# Side-chain replacements in a minibinder against a gammaproteobacterial glutaredoxin

The starting design was a 76-residue minibinder that laid its first and fourth helices against a glutaredoxin from Gammaproteobacteria. All structures and binding effects were computed rather than measured, and may be mistaken.

Target sequence: MSNIIIYTTAYCPYCVHAKRLLDSKTIEYTEISVGSDPTKRADMMQKSQRRTVPQIFNGDTHIGDCMELYGFESDGTLDKLLA

Starting design: RSAKEIYVELYQSLYYYYYIGEKKGFREGLEKAIEVAKKNGDEELLKKLEYLKKNPYDREAIEDAIIMLEEILERN

Predicted structure:
């Protein structure tokens, strides 16, 4: 059973795009907003070594940002990463 | 246009610039946000935006501006 997590903020256009891709694949995910809670951004940064949203994880495994997510979809590897 | 709308426009353009190098409207949005930050007394934001204006290819400067705008926009 996968545990898909996406870190987001309210106005980020790439958060919308990342969620749209996950929705198109019927993936259930937990959305964590980093805009209102600085501990969530710190957690995201520690786990991904990235400062910006979105960041997508499967459990403790960092999948990537929006561009990386779409890249994995394009090359056919995303389904395995989301499994 | 309100200050919030100007900040949202810059915030979003910073993401497009950061991820795909899209420069359309970026310079204009940056100048508008600088003027708003001066009027509102957003001193820390102003400092970051002025630095970014001089250093538009510094990815950390872009990230700093993105994060500070997120904090301002989420507190409203």
């Amino acid at each position: 059973m996968s545990n898909i997590i996406i870190y987001t903020t309210a106005y980020c256009p790439y958060c919308v795009h990342a969620k749209r891709l996950l929705d198109s694949k019927t993936i259930e995910y937990t959305e964590i907003s980093v805009g209102s809670d600085p501990t969530k951004r710190a957690d995201m940064m520690q786990k991904s070594q990235r400062r910006t949203v979105p960041q997508i994880f499967n459990g403790d495994t960092h999948i990537g940002d929006c561009m990386e997510l779409y890249g994995f979809e394009s090359d056919g590897t995303l389904d395995k990463l989301l499994a | 246009r309100s200050a919030k709308e100007i900040y949202v426009e810059l915030y979003q353009s910073l993401y497009y610039y950061y991820y795909i190098g899209e420069k359309k409207g970026f310079r204009e949005g940056l100048e508008k946000a600088i003027e708003v930050a001066k009027k509102n007394g957003d001193e820390e934001l102003l400092k970051k935006l002025e630095y970014l204006k001089k250093n538009p290819y510094d990815r950390e400067a872009i990230e700093d501006a993105i994060i500070m705008l997120e904090e301002i926009l989420e507190r409203n």

Helix 1 ran along target residues Tyr11, Cys12, Pro13 and Tyr14, and its tyrosines also reached target Thr52 and Val53. Helix 4 presented acidic side chains to target Arg41 and Arg51 and ended beside target Ala10 and Gly35. Each trial was made from, and compared with, the best design so far, termed the parent.

## Trial 1: K4Q, Y19F, E70W

Binder Lys4 hydrogen-bonded to target Tyr11. Binder Tyr19 touched target Tyr14, Asp65 and Met67 and hydrogen-bonded to Thr52, while binder Glu70 engaged target Thr9 and Arg41. The replacements were expected to weaken binding greatly.

Gln4 kept its hydrogen bond, whereas Phe19 lost the one to Thr52. Trp70 lay against target Thr9, Arg41 and Val53, and the Arg41 salt bridge passed to binder Glu71. A bulky neutral ring may have suited this charged site poorly, although its effect was not isolated.

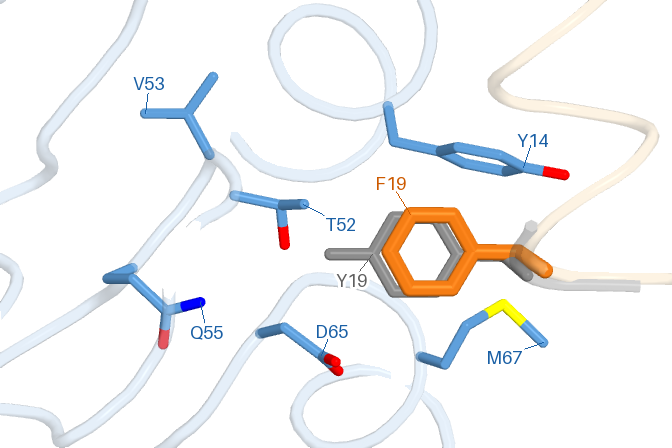
Y19F, with the old side chain in gray, the new one in orange and target residues, including Tyr14, Thr52 and Met67, in blue. Throughout, dashed lines are the polar contacts of just the one model drawn; the text counts only contacts that most of the models share.

## Trial 2: Q12R, E74R

Binder Gln12 and Glu74 hydrogen-bonded to the target backbone at Tyr11 and Ala10, respectively. Predicted binding under these replacements was impaired.

Arg12 reproduced the glutamine's contacts, but Arg74 lost the Ala10 bond and touched only target Gly35. That loss, or added positive charge facing an arginine-bearing surface, could explain the decline.

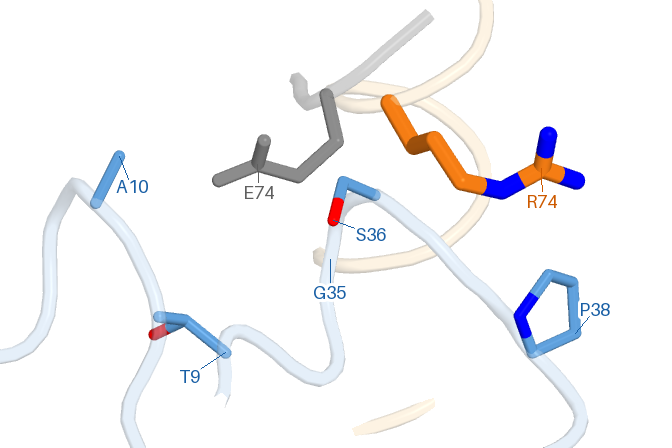
E74R beside target Ala10, Gly35 and Ser36.

## Trial 3: V8I, Y19F

Binder Val8 rested on target Tyr11, and binder Tyr19 spanned target Tyr14, Thr52, Asp65 and Met67. So edited, the binder was predicted to bind more strongly, and it became the parent.

Ile8 stayed on target Tyr11, where its extra carbon may have covered the ring better. Phe19 retained only target Tyr14, and binder Ile20 left target Met67, so the contacts did not readily explain the gain. The result did suggest that Y19F was not the main liability in trial 1.

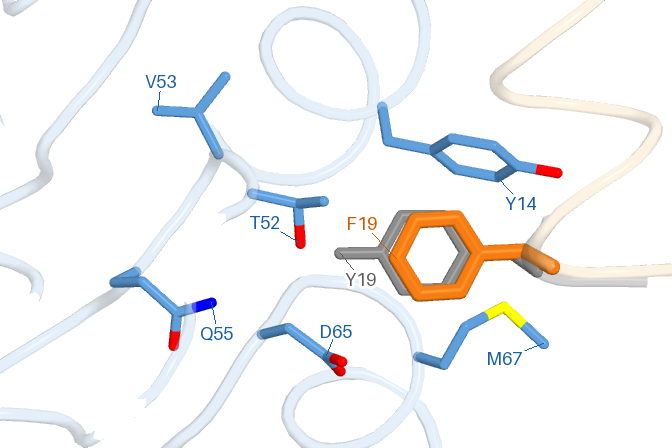
Y19F among target Tyr14, Thr52, Asp65 and Met67.

## Trial 4: F19L, E70Y

Binder Phe19 touched target Tyr14, and binder Glu70 paired with target Arg41 beside Thr9. The variant's affinity was estimated to be far lower than the parent's.

The complex could not be modelled with confidence, leaving the new contacts unknown. As in trial 1, an aromatic ring had replaced the acid at position 70, a possible common cause.

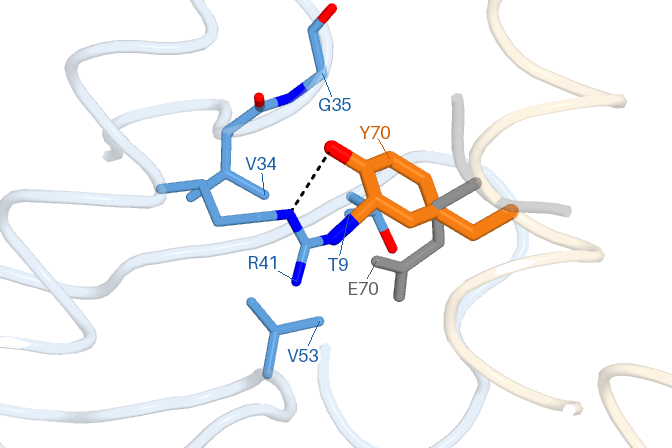
E70Y with target Thr9, Gly35 and Arg41.

## Trial 5: F19M, D42E

Binder Phe19 lay against target Tyr14, whereas Asp42, in a binder loop, had no lasting contact with the target. The pair was expected to weaken binding.

Met19 touched target Tyr14 and Met67, and Glu42 remained unengaged. The contacts offered no clear reason for the loss.

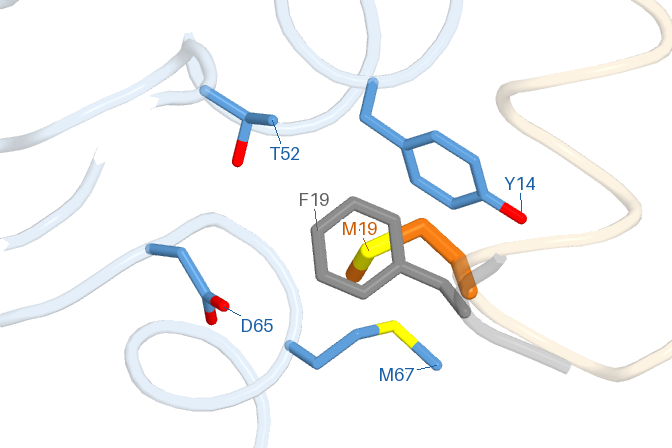
F19M near target Tyr14 and Met67.

## Trial 6: Q12S, F19W

Binder Gln12 bonded to the backbone of target Tyr11 and leaned on Pro13, while binder Phe19 met target Tyr14. Modelled binding was severely impaired.

Ser12 only grazed its partners, probably being too short for the backbone bond. Trp19 extended to target Asp65 and Met67, but binder Tyr15 lost target Thr52, perhaps through crowding by the larger ring.

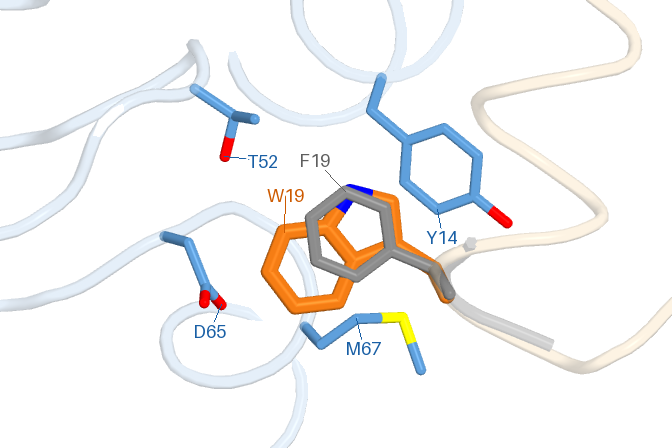
F19W with target Tyr14, Thr52, Asp65 and Met67.

## Trial 7: Y11N, Y15H, E71F

Binder Tyr11 hydrogen-bonded to target Thr9 and touched target Tyr11 and Cys12. Binder Tyr15 covered target Cys12 to Tyr14, Thr52 and Val53, bonding to the Val53 backbone, while binder Glu71 had no stable partner. With these replacements, the binder was predicted to bind more strongly, and all three were carried forward.

Asn11 made only marginal contact, His15 kept target Cys12 to Tyr14, and Phe71 reached target Ser36. Binder Phe19 gained target Asp65, and binder Glu74 settled against target Thr9 and Ala10. Smaller residues on helix 1 may have let both helices seat better, despite the lost hydrogen bonds.

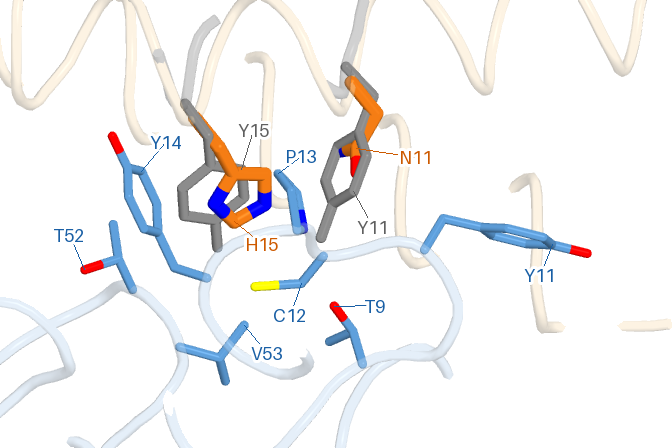
Y15H and Y11N facing target Thr9, Tyr11, Cys12, Pro13 and Tyr14.

## Trial 8: N11F, R75T

Binder Asn11 and Arg75 only brushed target Tyr11 and Ser36, respectively. The variant's estimated affinity fell far below the parent's.

Phe11 pressed against target Tyr11 and Cys12, and Thr75 found no partner. Binder His15, Phe19 and Phe71 lost target Cys12, Asp65 and Ser36, respectively, suggesting that renewed bulk at binder position 11 propped the surfaces apart.

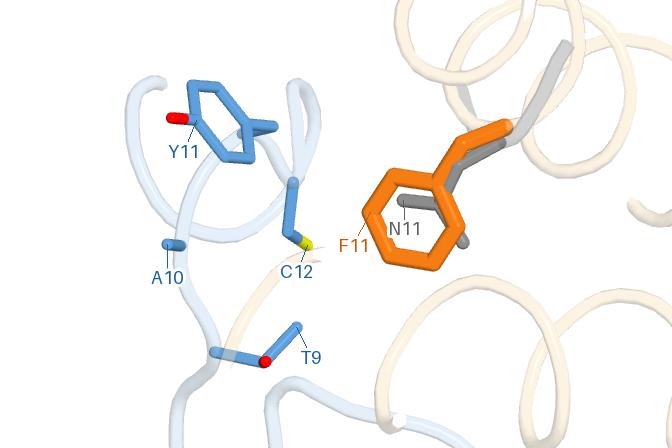
N11F opposite target Tyr11 and Cys12.

## Trial 9: I8Y, L73V, E74T

Binder Ile8 and Leu73 both touched target Tyr11, while binder Glu74 engaged target Thr9, Ala10, Gly35 and Ser36. These replacements were expected to weaken binding sharply.

No reliable binding arrangement emerged. Resizing both aliphatic neighbours of target Tyr11 while shortening residue 74 plausibly disrupted this end of the interface.

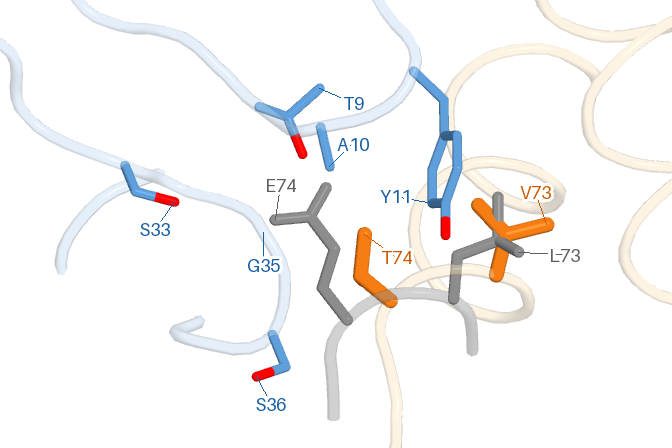
E74T and L73V with target Ala10, Tyr11, Gly35 and Ser36.

## Trial 10: E22D, E70D

Binder Glu22 sat in a loop without a regular target partner, and binder Glu70 hydrogen-bonded to target Thr9 and paired with Arg41. Predicted binding was improved, and this variant became the parent.

Asp22 remained unengaged. Asp70 lost the hydrogen bond but kept the salt bridge and touched target Thr9 and Gly35. Binder Phe71 gained a backbone-to-backbone hydrogen bond with target Gly35, and binder Phe19 shifted from target Asp65 to Thr52. The shorter acid may have drawn helix 4 closer without sacrificing charge.

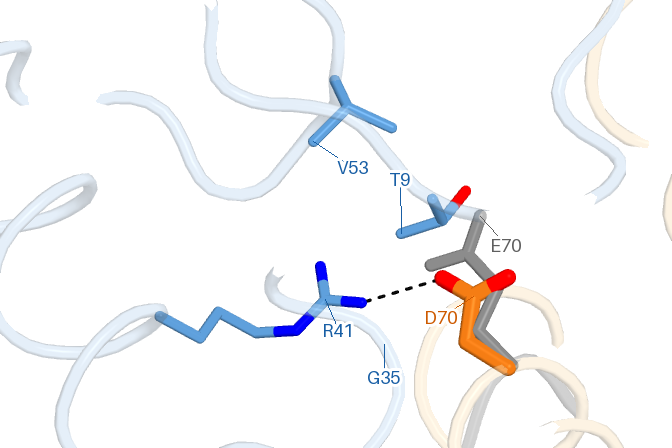
E70D among target Thr9, Gly35 and Arg41.

## Trial 11: Y18W, E63D

Binder Tyr18 rested on target Thr52, and binder Glu63 lay along target Arg51 in a salt bridge. The edited binder was predicted to bind much less strongly.

Trp18 made no persistent contact, and binder Phe19 also lost Thr52. Asp63 touched Thr52 instead of Arg51, so here the shorter acid apparently lacked the necessary reach. Either replacement could have been responsible.

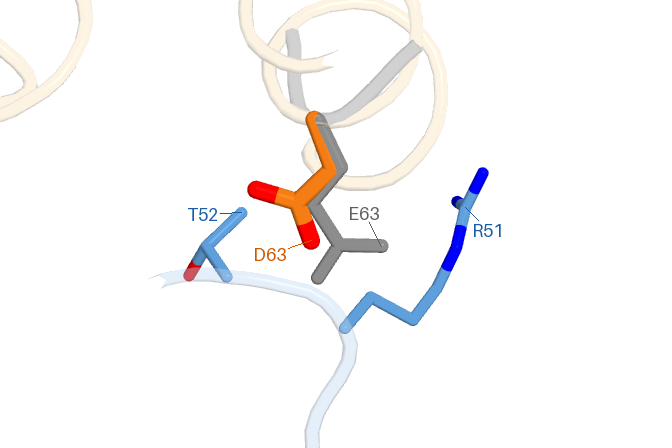
E63D beside target Arg51 and Thr52.

## Trial 12: F19M, F71M

Binder Phe19 touched target Tyr14 and Thr52, and binder Phe71 met target Gly35 and Ser36. The variant's affinity was estimated to be close to that of the parent, which was retained.

Met19 kept Tyr14 and exchanged Thr52 for target Met67. Met71 lost Ser36 but preserved the Gly35 bond, which uses only backbone atoms. Methionine seemed an adequate hydrophobic substitute here, so the loss in trial 5 may have reflected D42E or the earlier parent.

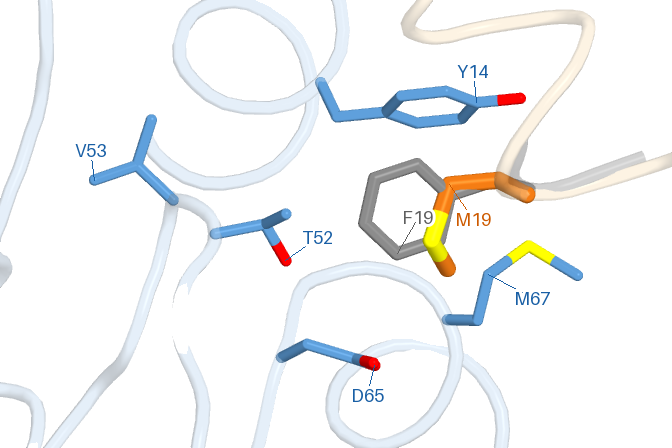
F19M with target Tyr14, Thr52 and Met67.

## Trial 13: I8T, Y16M

Binder Ile8 contacted target Tyr11, and binder Tyr16 covered target Pro13 and Tyr14. The replacements were expected to weaken binding.

Thr8 still touched target Tyr11 but offered less nonpolar surface, and Met16 kept only Tyr14. Aromatic rings stack well on proline, so uncovering Pro13 may have contributed.

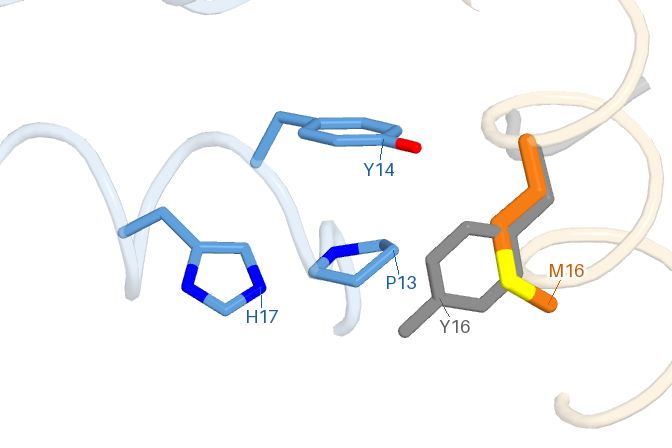
Y16M near target Pro13, Tyr14 and His17.

## Trial 14: H15Y, Y18K, F71M

Binder His15 covered target Cys12 to Tyr14, binder Tyr18 touched target Thr52, and binder Phe71 engaged target Gly35 and Ser36. Computed binding was impaired.

Tyr15 added target Val53 and Lys18 kept Thr52, but Met71 lost the backbone bond and binder Asp70 left Gly35. Because Met71 had kept that bond in trial 12, the helix 1 replacements may have shifted the binder's seating.

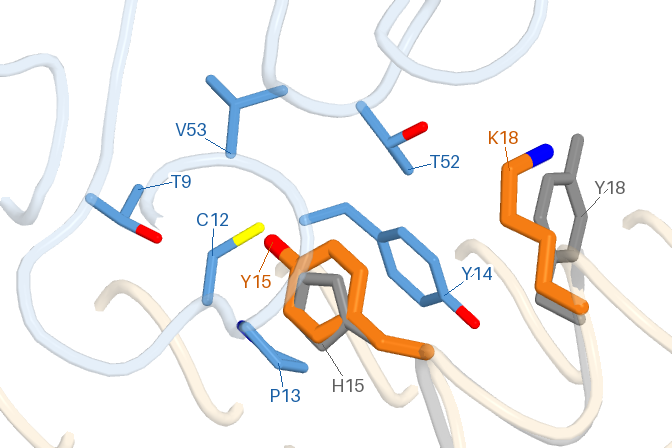
H15Y and Y18K with target Cys12, Pro13, Tyr14, Thr52 and Val53.

## Trial 15: K4V, Y16L, D70Q

Binder Lys4 skimmed target Tyr11, binder Tyr16 covered target Pro13 and Tyr14, and binder Asp70 paired with target Arg41. With these changes, the binder was predicted to bind far less strongly.

Val4 lost contact, Leu16 scarcely reached Tyr14, and Gln70 replaced the salt bridge with a hydrogen bond. Binder Gln12 ceded its bond with the target Tyr11 backbone to binder Asn11. Lost charge and lost aromatic cover were both plausible causes.

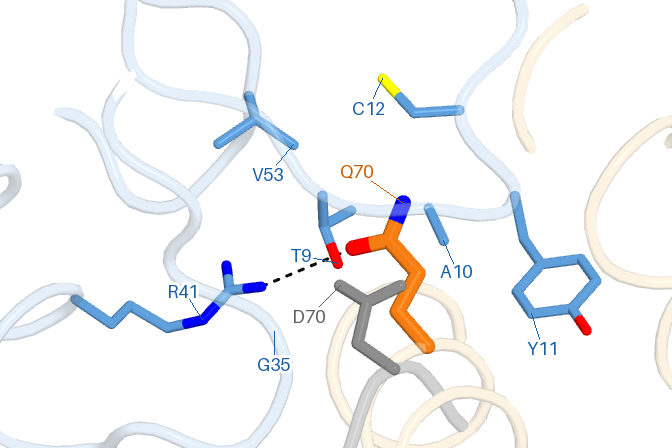
D70Q beside target Thr9, Gly35 and Arg41.

## Trial 16: N11S, R75N

Binder Asn11 and Arg75 made glancing contact with target Tyr11 and Ser36, respectively. The variant's affinity was estimated to be lower than the parent's.

Ser11 disengaged, and Asn75 settled on Ser36. Binder Glu74 now lay against Ser36 but lost its backbone hydrogen bond to it, possibly an unfavorable trade.

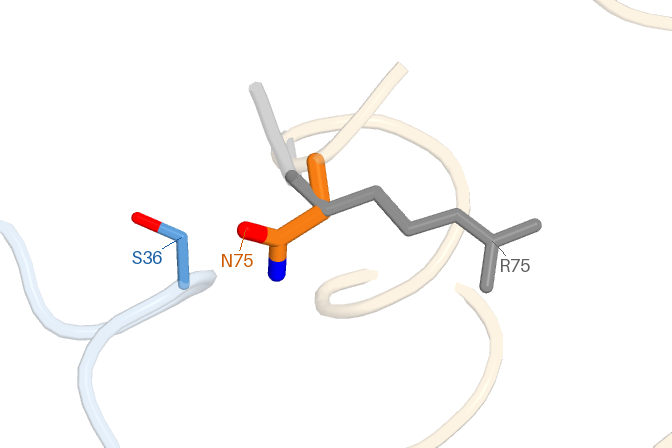
R75N next to target Ser36.

## Trial 17: Y16E, I67F

Binder Tyr16 lay over target Pro13 and Tyr14, and binder Ile67 touched target Arg41 and Arg51. The pair was expected to weaken binding greatly.

Glu16 hydrogen-bonded to Tyr14 but left Pro13, while Phe67 kept both arginines. Placing a charge on a largely nonpolar patch was a likely cost, although added bulk at position 67 could also have mattered.

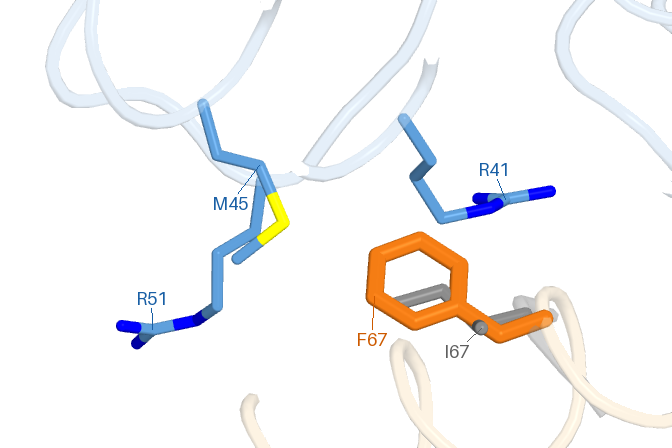
I67F among target Arg41, Met45 and Arg51.

## Final design and target preferences

The best design came from trial 10 and carried V8I, Y11N, Y15H, Y19F, E22D, E70D and E71F. Its interface was modelled confidently, and its predicted binding was far better than that of the starting design.

Final design: RSAKEIYIELNQSLHYYYFIGDKKGFREGLEKAIEVAKKNGDEELLKKLEYLKKNPYDREAIEDAIIMLDFILERN

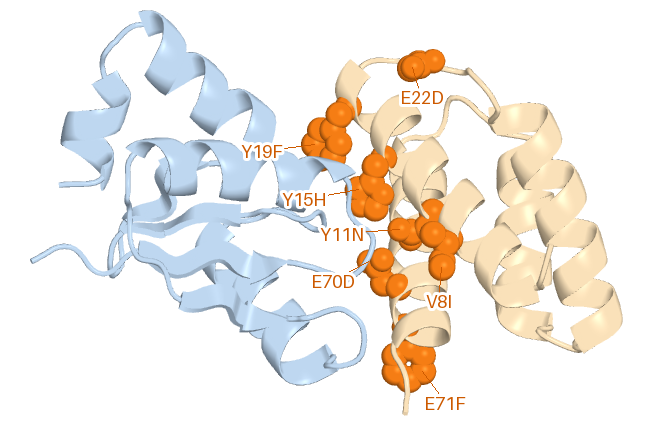
The final complex, with the target in pale blue, the binder in pale orange and side chains that differ from the start as orange spheres.

Because replacements were always made in groups, preferences at single positions remained inferences. On helix 1, the predictions favored aliphatic Ile8 against target Tyr11, Gln12 reaching the target backbone, compact His15 over target Cys12 to Tyr14, and aromatic Tyr16 on target Pro13. Binder Tyr18 and Phe19 covered target Thr52 and Tyr14, with methionine tolerated at position 19 in one setting. Asparagine was preferred at binder position 11.

On helix 4, the predictions favored acids matched in length to the target's arginines: Asp70 for Arg41, and Glu63, supported by binder Glu60 and Asp64, for Arg51. Binder Ile67 and Leu73 supplied nonpolar contact, while binder Phe71 and Glu74 hydrogen-bonded to the target loops at Ala10, Gly35 and Ser36. The predictions disfavored variants with a neutral residue at binder position 70, a large ring at 11, leucine or tryptophan at 19, or any tested replacement of Gln12, Tyr16, Tyr18 or Glu74.